Mutating a nanobody against a sand fly PBP/GOBP protein

The starting design is a 123-residue nanobody that meets its target, a PBP/GOBP family protein from sand flies (Phlebotominae), with its framework and its CDR2 and CDR3 loops. All structures and effects described here come from computer prediction, not measurement. Residues are numbered sequentially along each chain, with no antibody numbering scheme.

Target sequence: MKSLVFLILFVTLSWASDIEDCAKETKLSDEELARFQKDDLTSEDPTAHCFVKCLLAKKNFFDDAGLPKKEVIAPYLRGLNPDKDVKEIMADCLKLIAEDGSGSCLTTYMRYKCSIQKGLVVLS

Starting nanobody: QVKLEESGGGSVQAGGSLRLSCAASGHTFSDYPMGWFRQVPGKEREGVARITSTDGSTWYADSVRDRFTISQDNAKNTVYLQMNSLKLEDTAIYYCTLVYRPSPGLGLADVVWGQGTQVTVSS

The nanobody's Phe37, Trp59, Val99, Val111 and Trp113 cover the target's surface from Tyr76 to Asp83. Its Arg50 hydrogen-bonds to the target backbone at Gly79 and Leu80, and its Glu44 forms salt bridges with the target's Arg78 and Lys87. CDR3 also reaches the target's Trp15, Lys59 and C-terminal tail. Each trial mutates the best design so far and is compared with it.

1. What happens when CDR3 takes Gly107 to Leu together with Asp110 to Ser? The variant ranks far lower, with no reliable pose. Gly107 only grazes the target's Trp15, Tyr112 and Leu123, while Asp110 forms a salt bridge with its Lys59. Leucine may crowd the loop and serine gives up the charge, but the two effects cannot be separated.

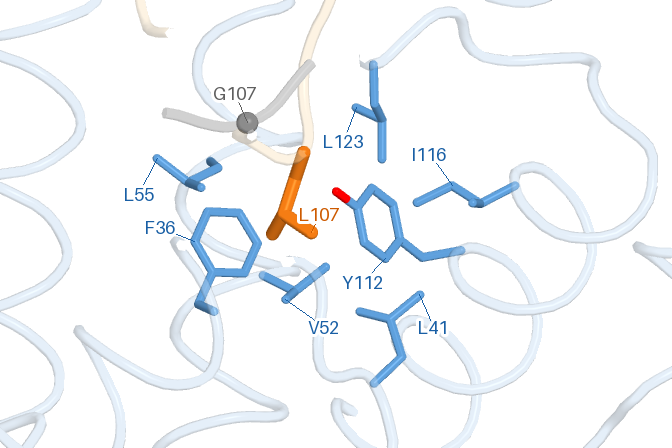
Gly107 to Leu, superimposed on the earlier pose near the target's Leu55, Tyr112 and Leu123, with the old side chain gray, the new one orange and target residues blue. Only one of the repeated predictions is pictured each time, with dashes for its possible hydrogen bonds; the description keeps to bonds found in a majority of the models.

2. How does Ala109 to Asp, in CDR3, fare? Predicted binding is much weaker, and no trustworthy pose emerges. Ala109 hydrogen-bonds through its backbone to the target's Tyr76. That close approach may leave little room for a larger, charged side chain.

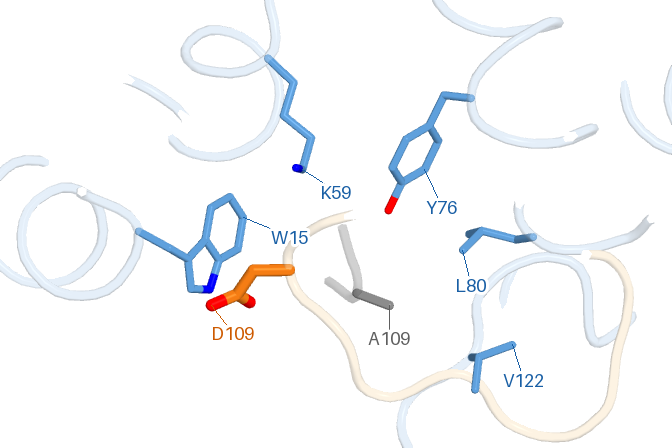
Ala109 to Asp, superimposed on the earlier pose near the target's Lys59, Tyr76 and Leu80.

3. What does Pro102 to Val do in CDR3? It scores far below the starting design, and the complex becomes uncertain. Pro102 rests against the target's Trp15. Valine is also nonpolar, so the loss may have more to do with the way proline's ring restrains the loop.

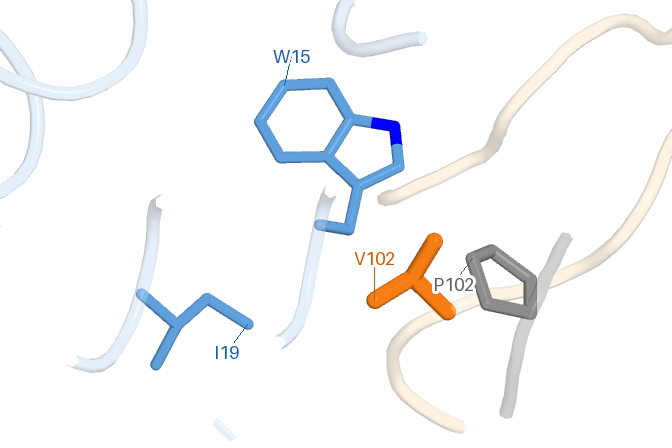
Pro102 to Val, with the target's Trp15 and Ile19.

4. What comes of Leu108 to Ile, in CDR3? The variant ranks about the same and is not kept. Leucine lies against the target's Leu56, Lys59 and Val121. Isoleucine retains only Lys59, but neighboring Ala109 gains contact with the target's Leu80. A nonpolar side chain of the same size seems to be tolerated here.

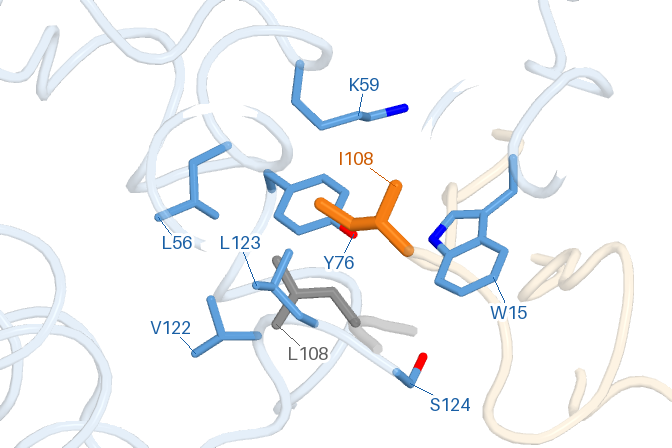
Leu108 to Ile, with the target's Leu56, Lys59 and Leu123.

5. What is the effect of Pro33 to Asp, in CDR1? The nanobody is predicted to bind much more weakly and cannot be placed with confidence. Pro33 has no consistent contact with the target, so the contacts do not explain this result.

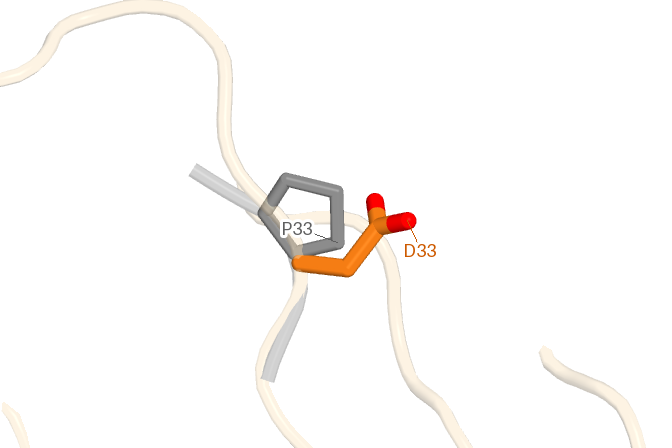
Pro33 to Asp, superimposed on the earlier pose, with no target residue near enough to draw.

6. How does Asp110 to Glu, in CDR3, compare? It ranks plainly higher and becomes the best design so far. Glutamate keeps the salt bridge with the target's Lys59, and also lies against and hydrogen-bonds to its Trp15. The extra methylene probably gives the same charge a more useful reach. The gain comes even though Pro102 leaves the target's Trp15 and Arg50 loses its bond to the target's Leu80 backbone.

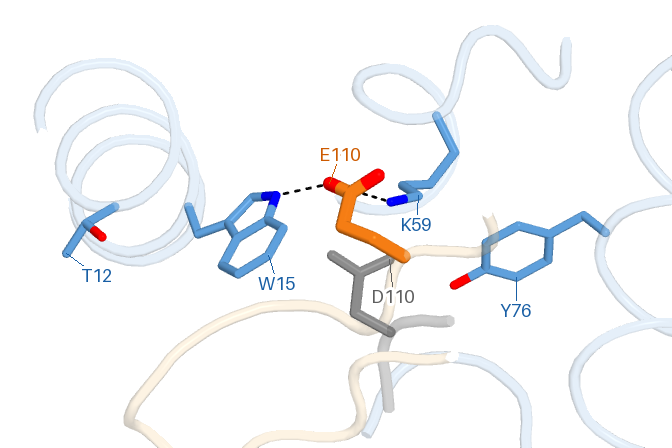
Asp110 to Glu, with the target's Trp15, Lys59 and Tyr76.

7. With Glu110 in place, what follows from Pro33 to Asp in CDR1 plus Leu106 to Arg in CDR3? Predicted binding is much stronger, and both mutations are carried forward. Leu106 only brushes the target's Ala16, whereas arginine forms a salt bridge with its Glu20. Asp33, like the proline, makes no lasting contact. Arg50 regains its bond to the target's Leu80, and Trp113 settles against the target's Arg78 as Glu44 stops packing there. The new salt bridge is a plausible cause, especially given trial 5, but Arg106 is not tested alone.

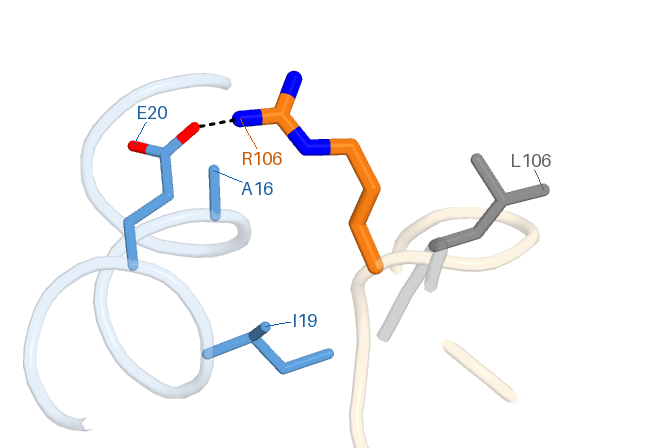
Leu106 to Arg, with the target's Ala16, Ile19 and Glu20.

8. Where does Ala109 to Lys, in CDR3, leave the design? It scores far below the best design so far. By now Ala109 uses its backbone to hydrogen-bond to the target's Lys59, Tyr76 and Leu123, and it touches the target's Ser124. Lysine holds none of these contacts, the pose shifts, and Arg50 loses its bond to the target's Gly79. Since aspartate also fares badly, this position probably needs a small, uncharged residue.

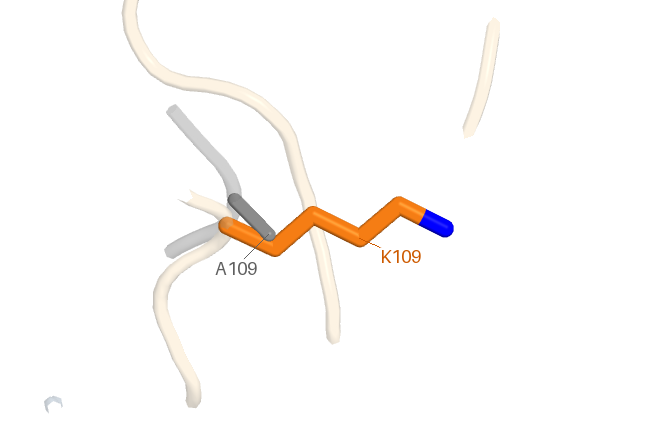
Ala109 to Lys, with the two designs superimposed and no target residue near enough to draw.

9. What does Val99 to Ile, early in CDR3, bring? Predicted binding is plainly weaker. Valine sits against the target's Leu80, and isoleucine touches its Gly79 as well, but Trp113 loses contact with the target's Arg78. The added carbon may disturb an already snug fit, so an extra contact need not be a gain.

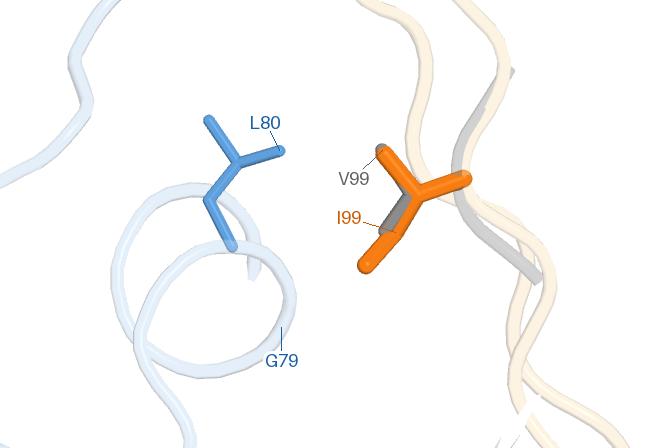
Val99 to Ile, with the target's Gly79 and Leu80.

10. What if Phe29 to Met in CDR1 accompanies Pro102 to Leu in CDR3? The pair ranks far lower and yields no dependable pose. Neither original residue steadily touches the target in the best design so far. Losing proline could loosen CDR3, as suggested for trial 3, but losing the aromatic ring could also unsettle CDR1.

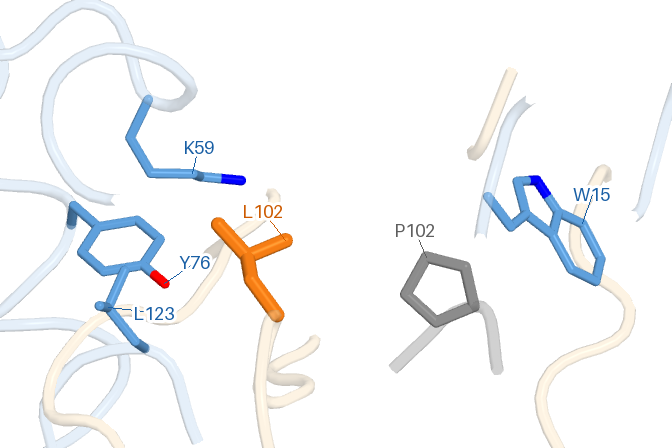
Pro102 to Leu, superimposed on the earlier pose near the target's Trp15, Lys59 and Tyr76.

11. How do Gly105 to Ser and Arg106 to Pro work together in CDR3? The variant is predicted to bind far more weakly, and its placement is uncertain. Gly105 just skims the target's Ile19 and Gln37, while Arg106 pairs with its Glu20. Proline cannot form that salt bridge, and both mutations restrict the backbone, so either could contribute.

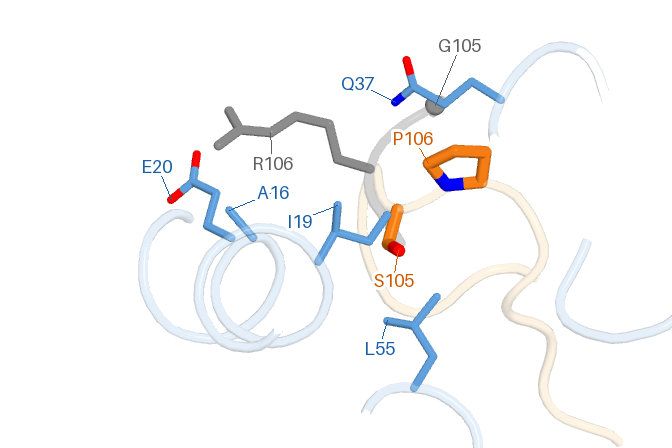
Gly105 to Ser and Arg106 to Pro, superimposed on the earlier pose near the target's Ile19, Glu20 and Gln37.

12. What results from Arg101 to Gln with Leu108 to Arg, both in CDR3? The design scores far below the best so far, without a credible pose. Arg101 lies against the target's Ser124 and hydrogen-bonds to its backbone. Leu108 now nestles among the target's Asp18, Leu55, Lys59 and Leu123. Glutamine may fall short of the tail, and arginine may clash with the leucines and lysine, but neither is tested alone.

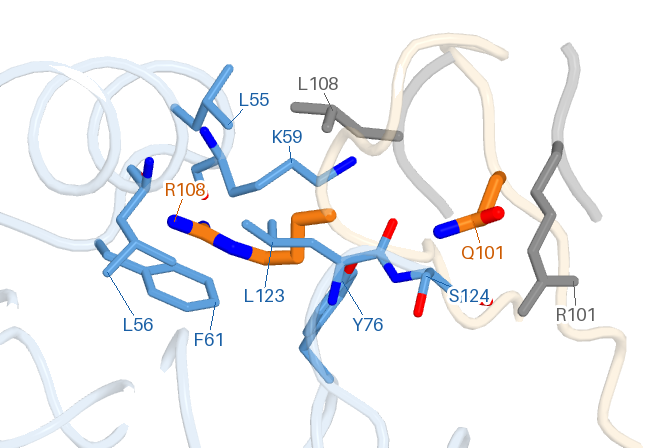
Arg101 to Gln and Leu108 to Arg, superimposed on the earlier pose near the target's Leu55, Lys59 and Ser124.

13. What about Val99 to Ile combined with Leu108 to Asn, in CDR3? Predicted binding is much weaker, and no clear pose is found. Val99 normally meets the target's Leu80, and Leu108 its Leu55 and Leu123, among others. Ile99 alone costs less in trial 9, which suggests that polar asparagine adds to the loss by giving up nonpolar packing.

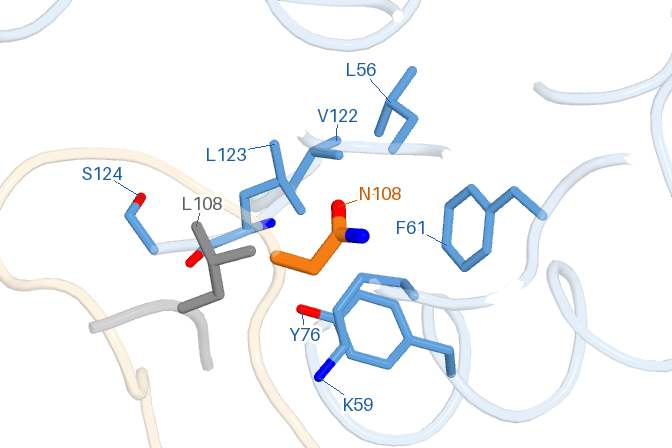
Leu108 to Asn, superimposed on the earlier pose near the target's Leu56, Lys59 and Leu123.

14. How does CDR3 respond to Gly107 to Asn with Leu108 to Lys? The variant ranks plainly lower. Gly107 lightly touches the target's Ile19, while asparagine finds no steady partner. The nanobody takes a different pose, in which Lys108 leaves the leucine's site, lies against the target's Gln37 and Asp39, and forms a salt bridge with the latter. That pairing apparently does not make up for the original arrangement, though either mutation could drive the move.

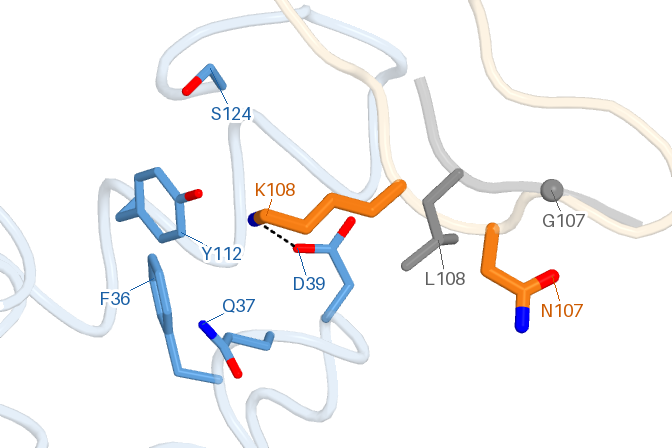
Gly107 to Asn and Leu108 to Lys, with the designs superimposed near the target's Phe36, Gln37 and Asp39.

15. What do Leu108 to Trp and Val111 to Leu do in CDR3? Together they score far below the best design so far and leave the pose unresolved. Leu108 fits beside the target's Leu55 and Lys59, and Val111 against its Tyr76, Gly79 and Leu80. Both replacements are hydrophobic but larger, so crowding at either site is a reasonable guess.

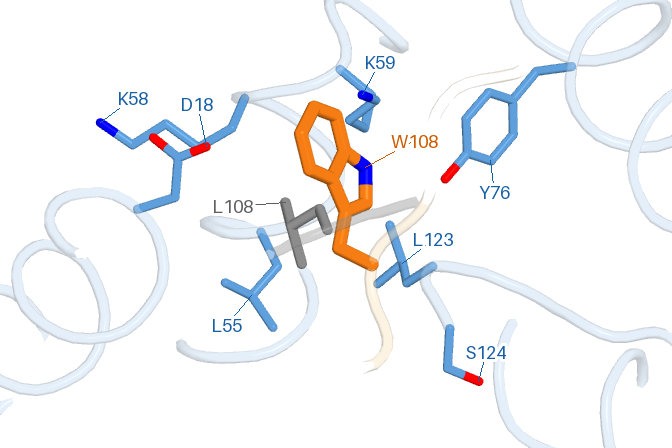
Leu108 to Trp, superimposed on the earlier pose near the target's Asp18, Leu55, Lys59 and Leu123.

16. How does Ser103 to Ile, in CDR3, turn out? It ranks far lower. Neither residue keeps a contact with the target, yet the pose shifts and Trp113 comes off the target's Gly79. Direct contacts offer no explanation, although a branched side chain might reshape the loop.

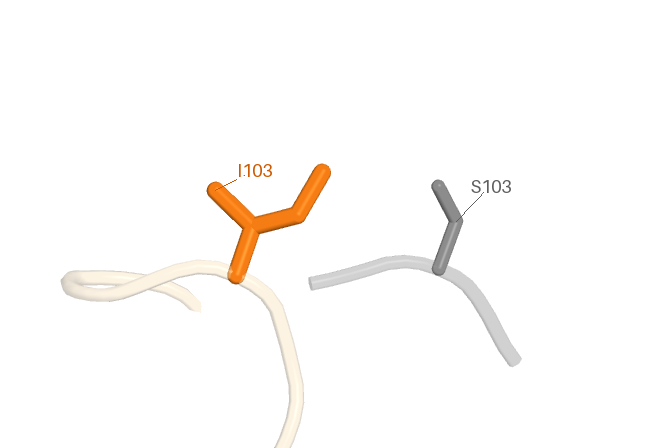
Ser103 to Ile, with the two designs superimposed and no target residue near enough to draw.

17. What happens with Arg101 to Trp, in CDR3? The nanobody is predicted to bind much more weakly. Like arginine, tryptophan touches the target's Ser124 and hydrogen-bonds to its backbone, but Arg50 loses its bond to the target's Gly79. The local contacts do not account for the drop. Arginine's flexibility may matter, or its charge near the target's C-terminus.

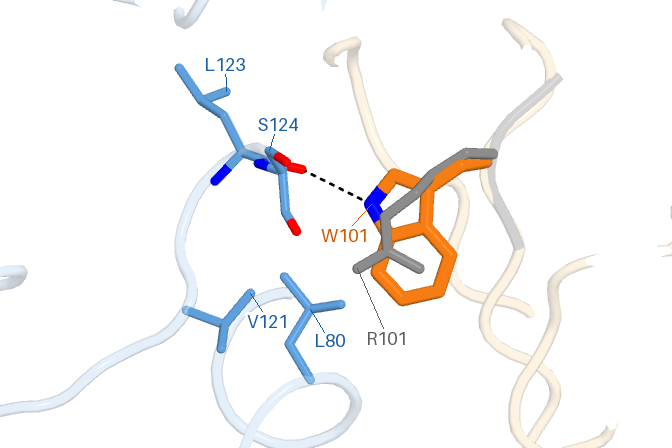
Arg101 to Trp, with the target's Val121, Leu123 and Ser124.

18. How does Arg101 to Thr, in CDR3, compare? Predicted binding is plainly weaker. Threonine loses arginine's hold on the target's Ser124, and Glu44 loses its salt bridge with the target's Arg78. Because tryptophan keeps the Ser124 contacts and still ranks lower, reach alone seems insufficient. A long, positive side chain probably suits this position best.

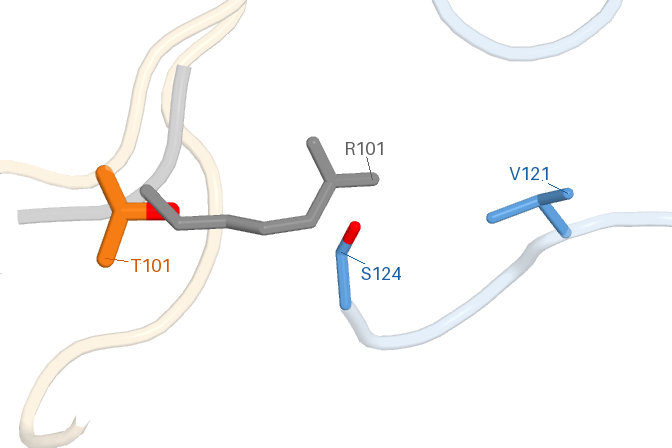
Arg101 to Thr, with the target's Val121 and Ser124.

The best design overall comes from trial 7 and carries Pro33 to Asp, Leu106 to Arg and Asp110 to Glu. It ranks far higher than the start, and its interface is predicted with confidence.

Final nanobody: QVKLEESGGGSVQAGGSLRLSCAASGHTFSDYDMGWFRQVPGKEREGVARITSTDGSTWYADSVRDRFTISQDNAKNTVYLQMNSLKLEDTAIYYCTLVYRPSPGRGLAEVVWGQGTQVTVSS

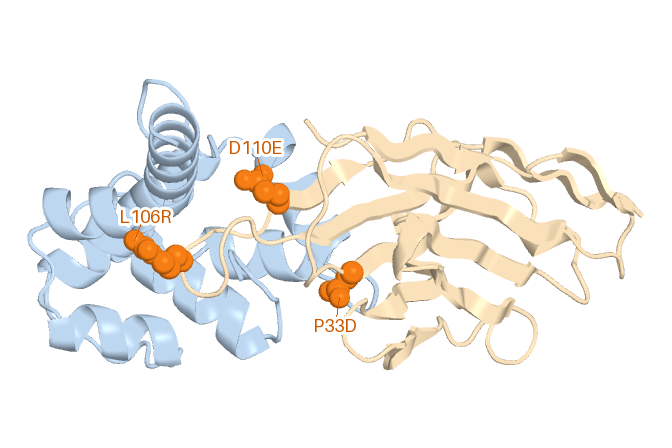
The whole final complex, with the target pale blue, the nanobody pale orange and the side chains that differ from the start as orange spheres.

So what does this target want from a binder? The predictions favor nonpolar and aromatic cover over its surface from Pro75 to Asp83, supplied by the nanobody's Phe37, Trp59, Val99, Val111 and Trp113, with Arg50 bonding to the target backbone. Of these, only the valines are varied, and neither is seen to benefit from added bulk. Around that patch, the favored design pairs charges: Glu44 with the target's Arg78 and Lys87, Arg106 with its Glu20, and Glu110 with its Lys59, where glutamate ranks above aspartate.

Near the target's Lys59 and tail, the predictions favor arginine at nanobody position 101, a medium-sized aliphatic residue at 108, and alanine at 109, whose backbone makes the hydrogen bonds. They disfavor charge at 109 and, on the less certain evidence of paired mutations, polar or very large residues at 108. They also favor leaving the nanobody's Pro102 and Ser103 alone, and probably Gly105 and Gly107, which may shape CDR3 while hardly touching the target.